Interviewer: The target is a DUF1854 domain-containing protein from Bacillota, possibly just one domain of it, and the binder is a 65-residue minibinder.

The target sequence is: METAVKAASNSLAYAIDIGILDIDNAEFYVTPGGFTGLKYAGKDYKRISLRRALPIGNPMEYISVADKDNKEIGMIRSLSELSEKQYSIVVTELENRYYSPTVYEVKSVKDKLGYVYLELLIGRDDVKYMKNCAVKDVNKNIRLLDDDRLAIFDVDGNRYIVQSLAKLDKKSWKRLEPYLF

The starting binder is: RRRRRRGVRMMTSAELEELIEPAREELARIMSLNDFGDLSEQDRDDLVFISDLIAKLEAALAAQQ

What is the site like?

Designer: Every structure and binding effect here is inferred by computation, not measured. The target offers hydrophobic patches around Ile18 and Ile20 and from Ala53 to Ile56, with charged residues nearby. The binder meets them with two helices and an N-terminal loop.

Interviewer: What happens with leucine 19 to serine, serine 32 to glutamate, glutamine 42 to tryptophan and aspartate 45 to leucine?

Designer: That mutant is a far poorer predicted binder than the start. Originally, Leu19 rests against target Tyr62, Gln42 hydrogen-bonds to the backbone of target Arg97, and Asp45 forms salt bridges with target Arg51 and Arg97. Ser32 has no steady partner. Losing hydrophobic and charge pairing together probably hurts, but the mutant cannot be placed reliably.

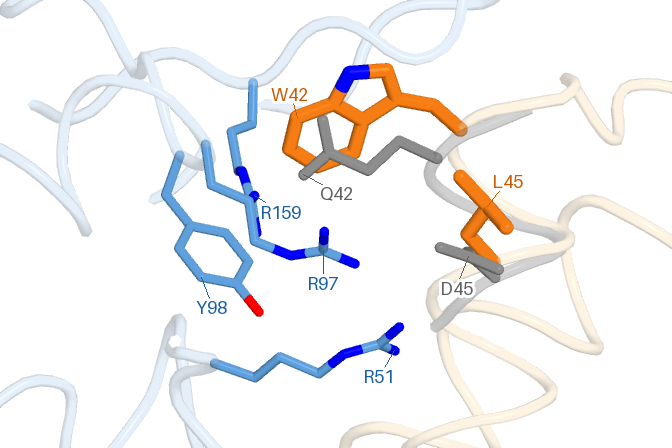
Glutamine 42 to tryptophan and aspartate 45 to leucine are overlaid on the earlier pose, with old side chains gray, new ones orange, and target Arg51, Arg97 and Tyr98 blue. Only one of the repeated predictions is pictured each time, with dashes for its possible hydrogen bonds; the description keeps to bonds found in a majority of the models.

Interviewer: And arginine 2 to lysine?

Designer: It comes out level with the start, which stays. Neither side chain holds a steady contact from this loop position.

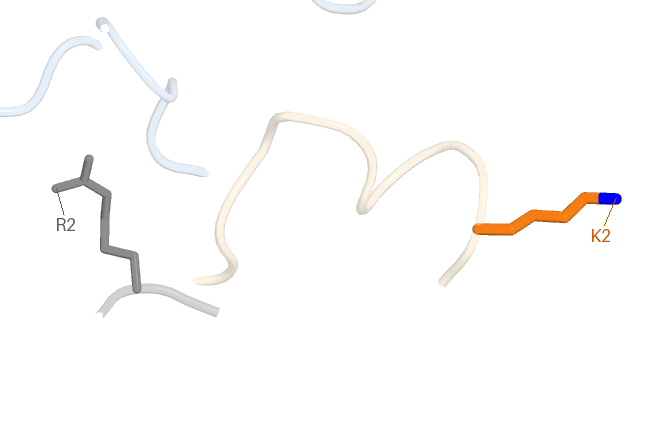
Arginine 2 to lysine has no target residue close enough to draw.

Interviewer: What about valine 8 to phenylalanine?

Designer: The prediction is about the same, so valine stays. Both lie against target Gly19, and the ring also reaches target Asp17, without evident benefit.

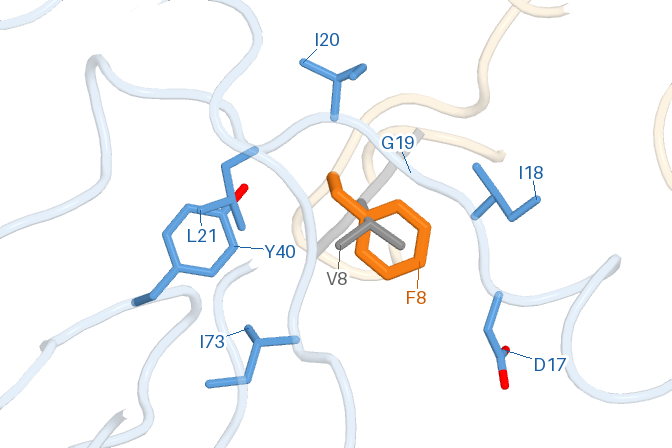
Valine 8 to phenylalanine appears beside target Asp17, Gly19 and Leu21.

Interviewer: How about glutamate 15 to lysine, glutamate 25 to methionine, arginine 29 to serine and glutamine 42 to phenylalanine?

Designer: This mutant comes out behind the start in the prediction. In the first helix, the short Ser29 nearly loses target Ile56, while positions 15 and 25 remain largely unengaged. In the second, Phe42 leans on target Tyr98 but cannot make glutamine's hydrogen bond. Either loss might be responsible.

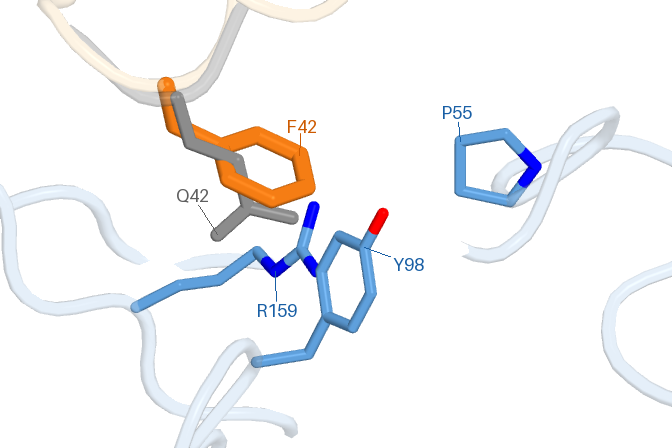
Glutamine 42 to phenylalanine is shown with target Pro55, Tyr98 and Arg159.

Interviewer: And glutamate 18 to aspartate, aspartate 38 to lysine, isoleucine 50 to glycine and alanine 59 to leucine?

Designer: It ties with the start in the prediction and is not kept. The binder shifts, the shorter Asp18 loses the salt bridge to target Arg77, and Leu59 meets target Ile16. Lys38 and Gly50 have no steady partners. Gain and loss may cancel.

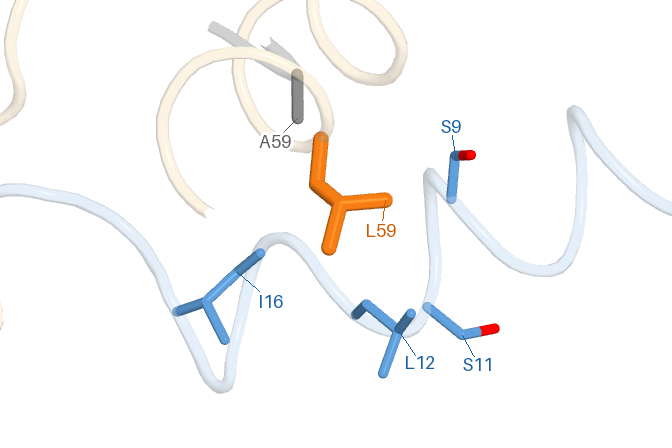
Alanine 59 to leucine is drawn near target Leu12 and Ile16.

Interviewer: What does arginine 29 to lysine do?

Designer: It gives a better predicted binder, now the best design so far. Lysine keeps the positive charge and, like arginine, lies against target Ile56, while binder Ile50 gains contact with target Pro55. Lysine's flexible hydrocarbon stem may fit this patch better, though the contacts hardly settle it.

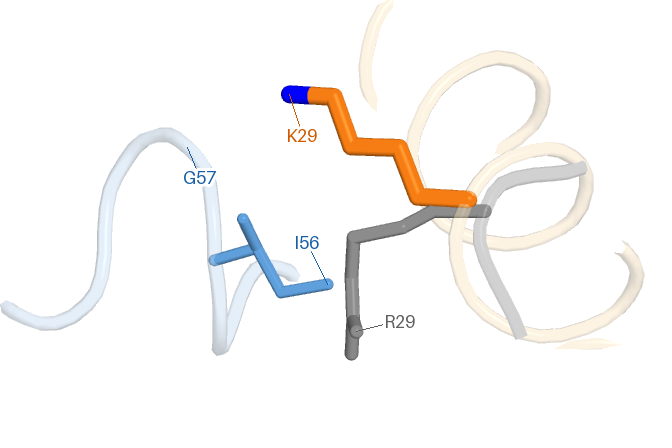
Arginine 29 to lysine appears with target Ile56 and Gly57.

Interviewer: With Lys29 in place, what about aspartate 46 to leucine?

Designer: The prediction hardly moves, so it is set aside. From the second helix, leucine settles against target Pro55 and Tyr98, which aspartate only grazes. More hydrophobic contact does not automatically help.

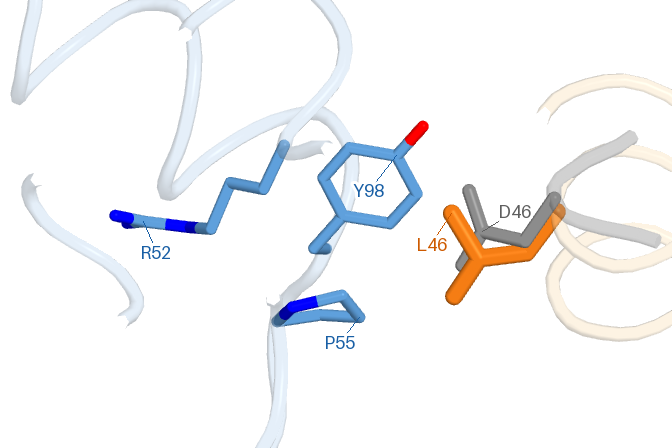
Aspartate 46 to leucine is shown beside target Pro55 and Tyr98.

Interviewer: And glutamate 18 to arginine, leucine 33 to phenylalanine, leucine 53 to arginine and lysine 56 to alanine?

Designer: That is a poorer predicted binder than the best design so far. The pose shifts, and Phe33 trades target Phe153 for Ile56, Arg143 and Leu145. Arg53 swaps hydrophobic contact with target Ala53 for polar bonds to target Ser64 and Glu72. The salt bridges from Glu18 to target Arg77 and from Lys56 to target Glu72 disappear, and the new contacts apparently fail to compensate.

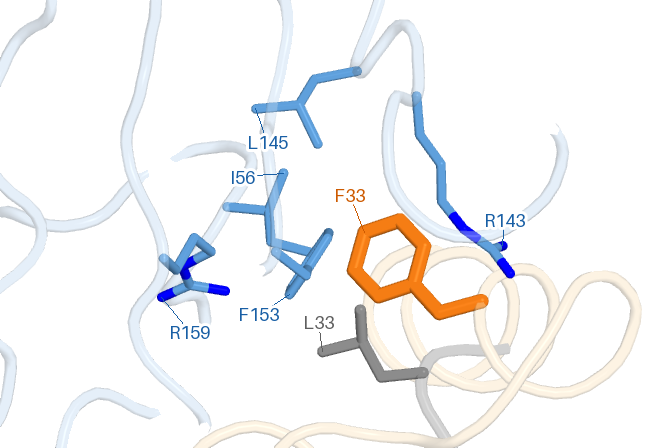
Leucine 33 to phenylalanine is drawn among target Ile56, Arg143, Leu145 and Phe153.

Interviewer: What of valine 8 to alanine, methionine 10 to valine, glutamate 41 to proline and aspartate 46 to asparagine?

Designer: This mutant comes out far ahead in the prediction, and all four substitutions join Lys29 in the best design so far. Ala8 nestles against target Gly19 and Leu21, Val10 meets target Asp17, and Asn46 meets target Pro55. Pro41 has no steady partner. The loop also gains anchors: Arg5 hydrogen-bonds to the target backbone at Glu72, and Arg6 does so at Lys71 while pairing with target Asp67. Smaller side chains may let the loop settle closer, but no substitution can be credited alone.

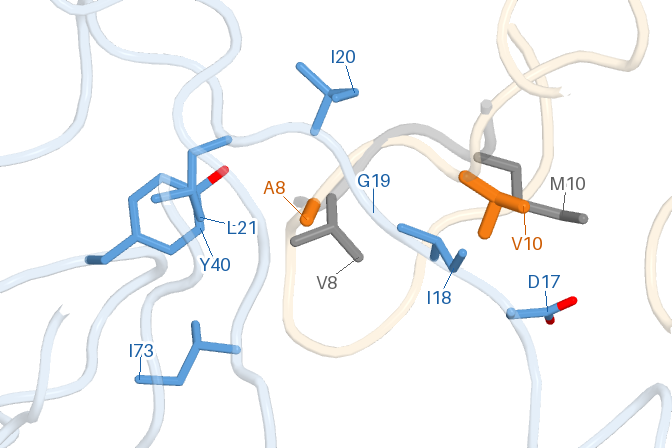
Valine 8 to alanine and methionine 10 to valine appear with target Asp17, Gly19 and Leu21.

Interviewer: From there, how does alanine 23 to leucine fare?

Designer: It falls behind in the prediction. Leucine reaches from the first helix to target Ala53 and Leu54, where alanine only brushes the latter, but binder Arg3 and Arg5 lose their holds on target Asp17 and Glu72. Added bulk may disturb the loop from a distance.

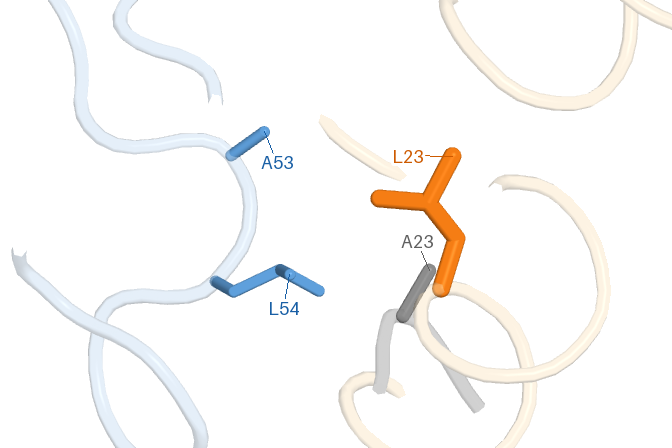
Alanine 23 to leucine is shown against target Ala53 and Leu54.

Interviewer: And asparagine 34 to glycine?

Designer: Predicted binding is essentially unchanged, so asparagine stays. Neither residue steadily engages the target from the loop between the helices, although binder Ser40 gains contact with target Phe153.

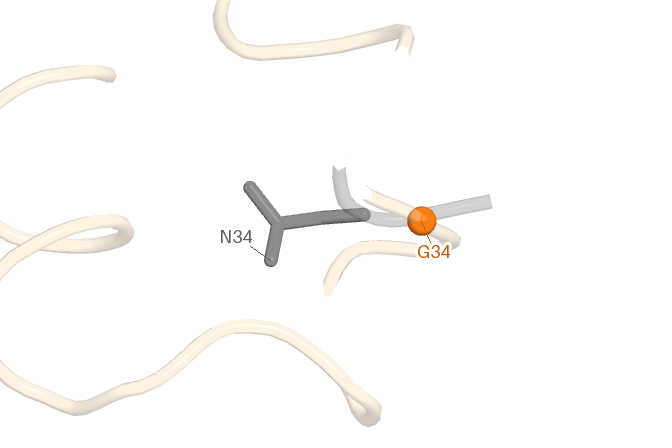
Asparagine 34 to glycine is shown with no target residue nearby.

Interviewer: What about arginine 6 to asparagine?

Designer: It draws level in the prediction and is not carried forward. The salt bridge to target Asp67 goes, as do contacts from binder Arg3 and Arg5. However, Asn6 and Arg4 hydrogen-bond to the backbone of target Ile73, and Arg4 pairs with target Asp17. A neighbouring arginine seems able to stand in.

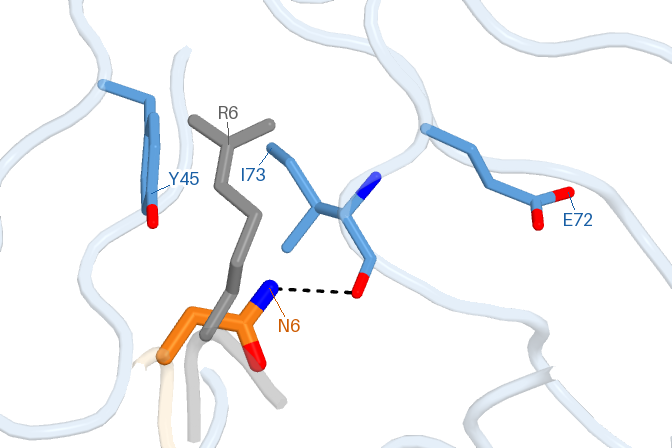
Arginine 6 to asparagine appears near target Tyr45, Glu72 and Ile73.

Interviewer: And arginine 6 to tyrosine, alanine 8 to isoleucine, arginine 9 to phenylalanine and isoleucine 50 to glutamate?

Designer: The result is a much poorer predicted binder than the best design so far. The binder shifts, Tyr6 keeps none of arginine's contacts, and Ile8 loses target Leu21. Phe9 retains the backbone hydrogen bond to target Ile20, and Glu50 only skims the surface. Removing positive charges while adding bulk plausibly unseats the loop.

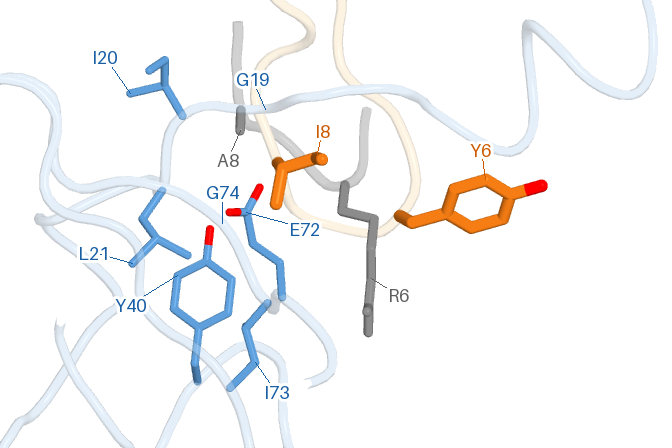
Alanine 8 to isoleucine and arginine 6 to tyrosine are drawn with target Gly19, Leu21, Glu72 and Ile73.

Interviewer: How about leucine 27 to valine?

Designer: It is neither ahead nor behind in the prediction, and leucine stays. This first-helix position has no steady target partner either way, and contacts elsewhere merely reshuffle.

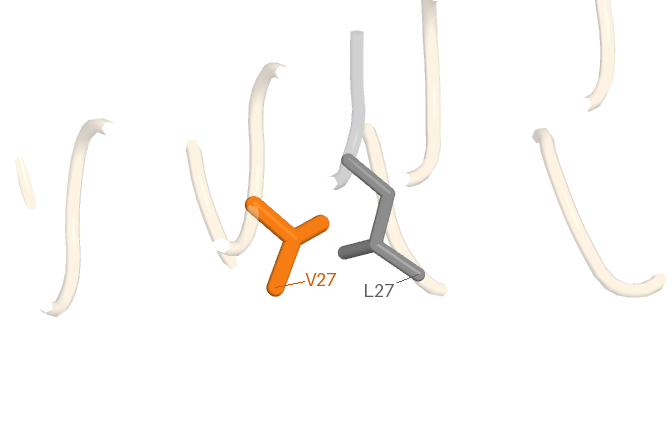
Leucine 27 to valine appears without any neighbouring target residue.

Interviewer: What happens with arginine 3 to aspartate, leucine 19 to valine, leucine 33 to methionine and alanine 59 to aspartate?

Designer: The mutant comes out far behind in the prediction. Asp3 loses the salt bridge to target Asp17, which it may now repel. Val19 still meets target Tyr62, but Met33 scarcely reaches target Ile56, and charged Asp59 leaves the hydrophobic target Ile16. Loop anchors from Arg5 and Arg6 also go, so several losses could contribute.

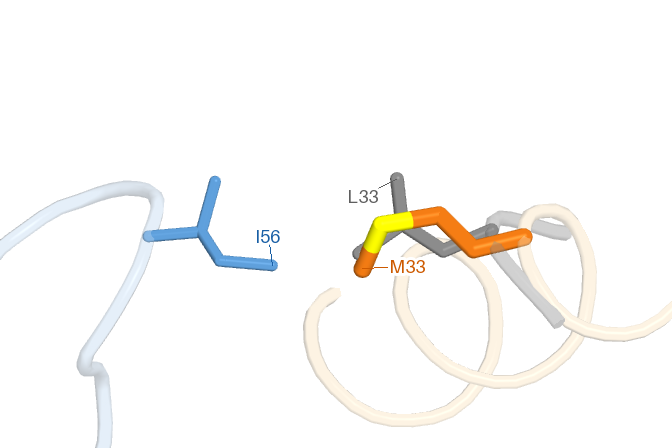
Leucine 33 to methionine is shown beside target Ile56.

Interviewer: And alanine 8 to leucine?

Designer: It is a poorer predicted binder than the best design so far. Leucine keeps target Gly19 and Leu21 and adds Tyr40, yet binder Arg5 and Arg6 lose bonds to target Glu72, Asp67 and Lys71. Bulk here probably displaces the loop. That would also fit phenylalanine being harmless in place of valine, when those anchors are not there to lose.

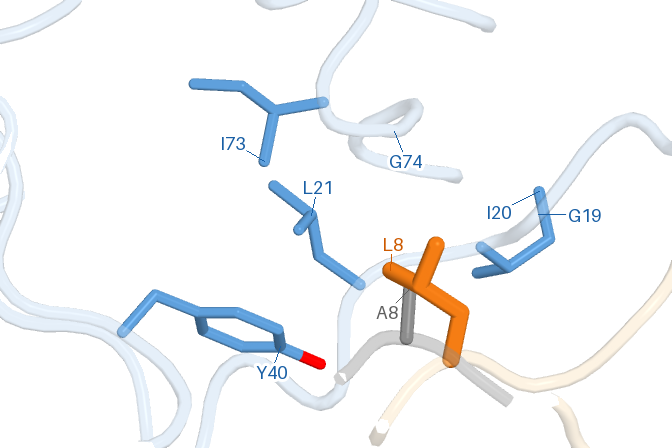
Alanine 8 to leucine is drawn with target Gly19, Leu21 and Tyr40.

Interviewer: Which design is best overall?

Designer: The one combining Lys29 with Ala8, Val10, Pro41 and Asn46. It is a far better predicted binder than the start, with a confidently modelled interface.

Its sequence is: RRRRRRGARVMTSAELEELIEPAREELAKIMSLNDFGDLSPQDRDNLVFISDLIAKLEAALAAQQ

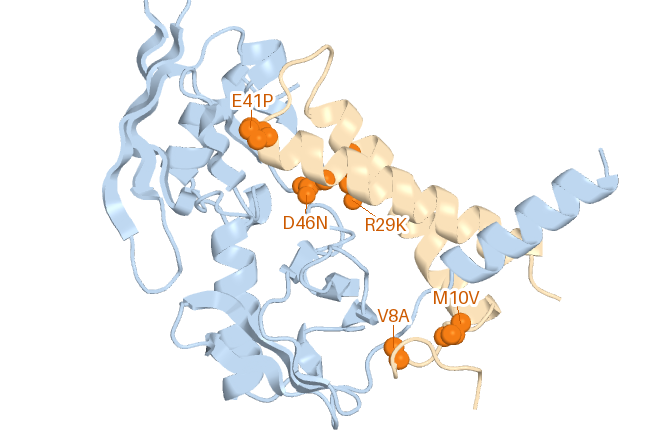
The whole complex shows the target in pale blue and the binder in pale orange, with side chains that differ from the start as orange spheres.

Interviewer: So what does this target want from a binder?

Designer: The predictions favor a close-lying loop, with backbone hydrogen bonds from binder Arg9 and Met11 to target Ile20 and Ile18, a small side chain at position 8, and arginines within reach of target Asp17 and Asp67.

On the helices, they favor lysine at position 29 against target Ile56. The best design also keeps hydrophobic side chains on matching surfaces: binder Leu19 on target Tyr62, Leu33 on Ile56, Phe49 on Ala53, Leu53 on Met75 and Leu57 on Ile18. Its acids meet target arginines, Glu18 pairing with Arg77 and Asp45 with Arg51 and Arg97, though neither is tested alone.

The predictions discourage leucine at binder positions 8 and 23, where new local contact comes with lost loop anchors. Less certainly, because those substitutions come in groups, they discourage acids at positions 3 and 59 and removing the charge at 45.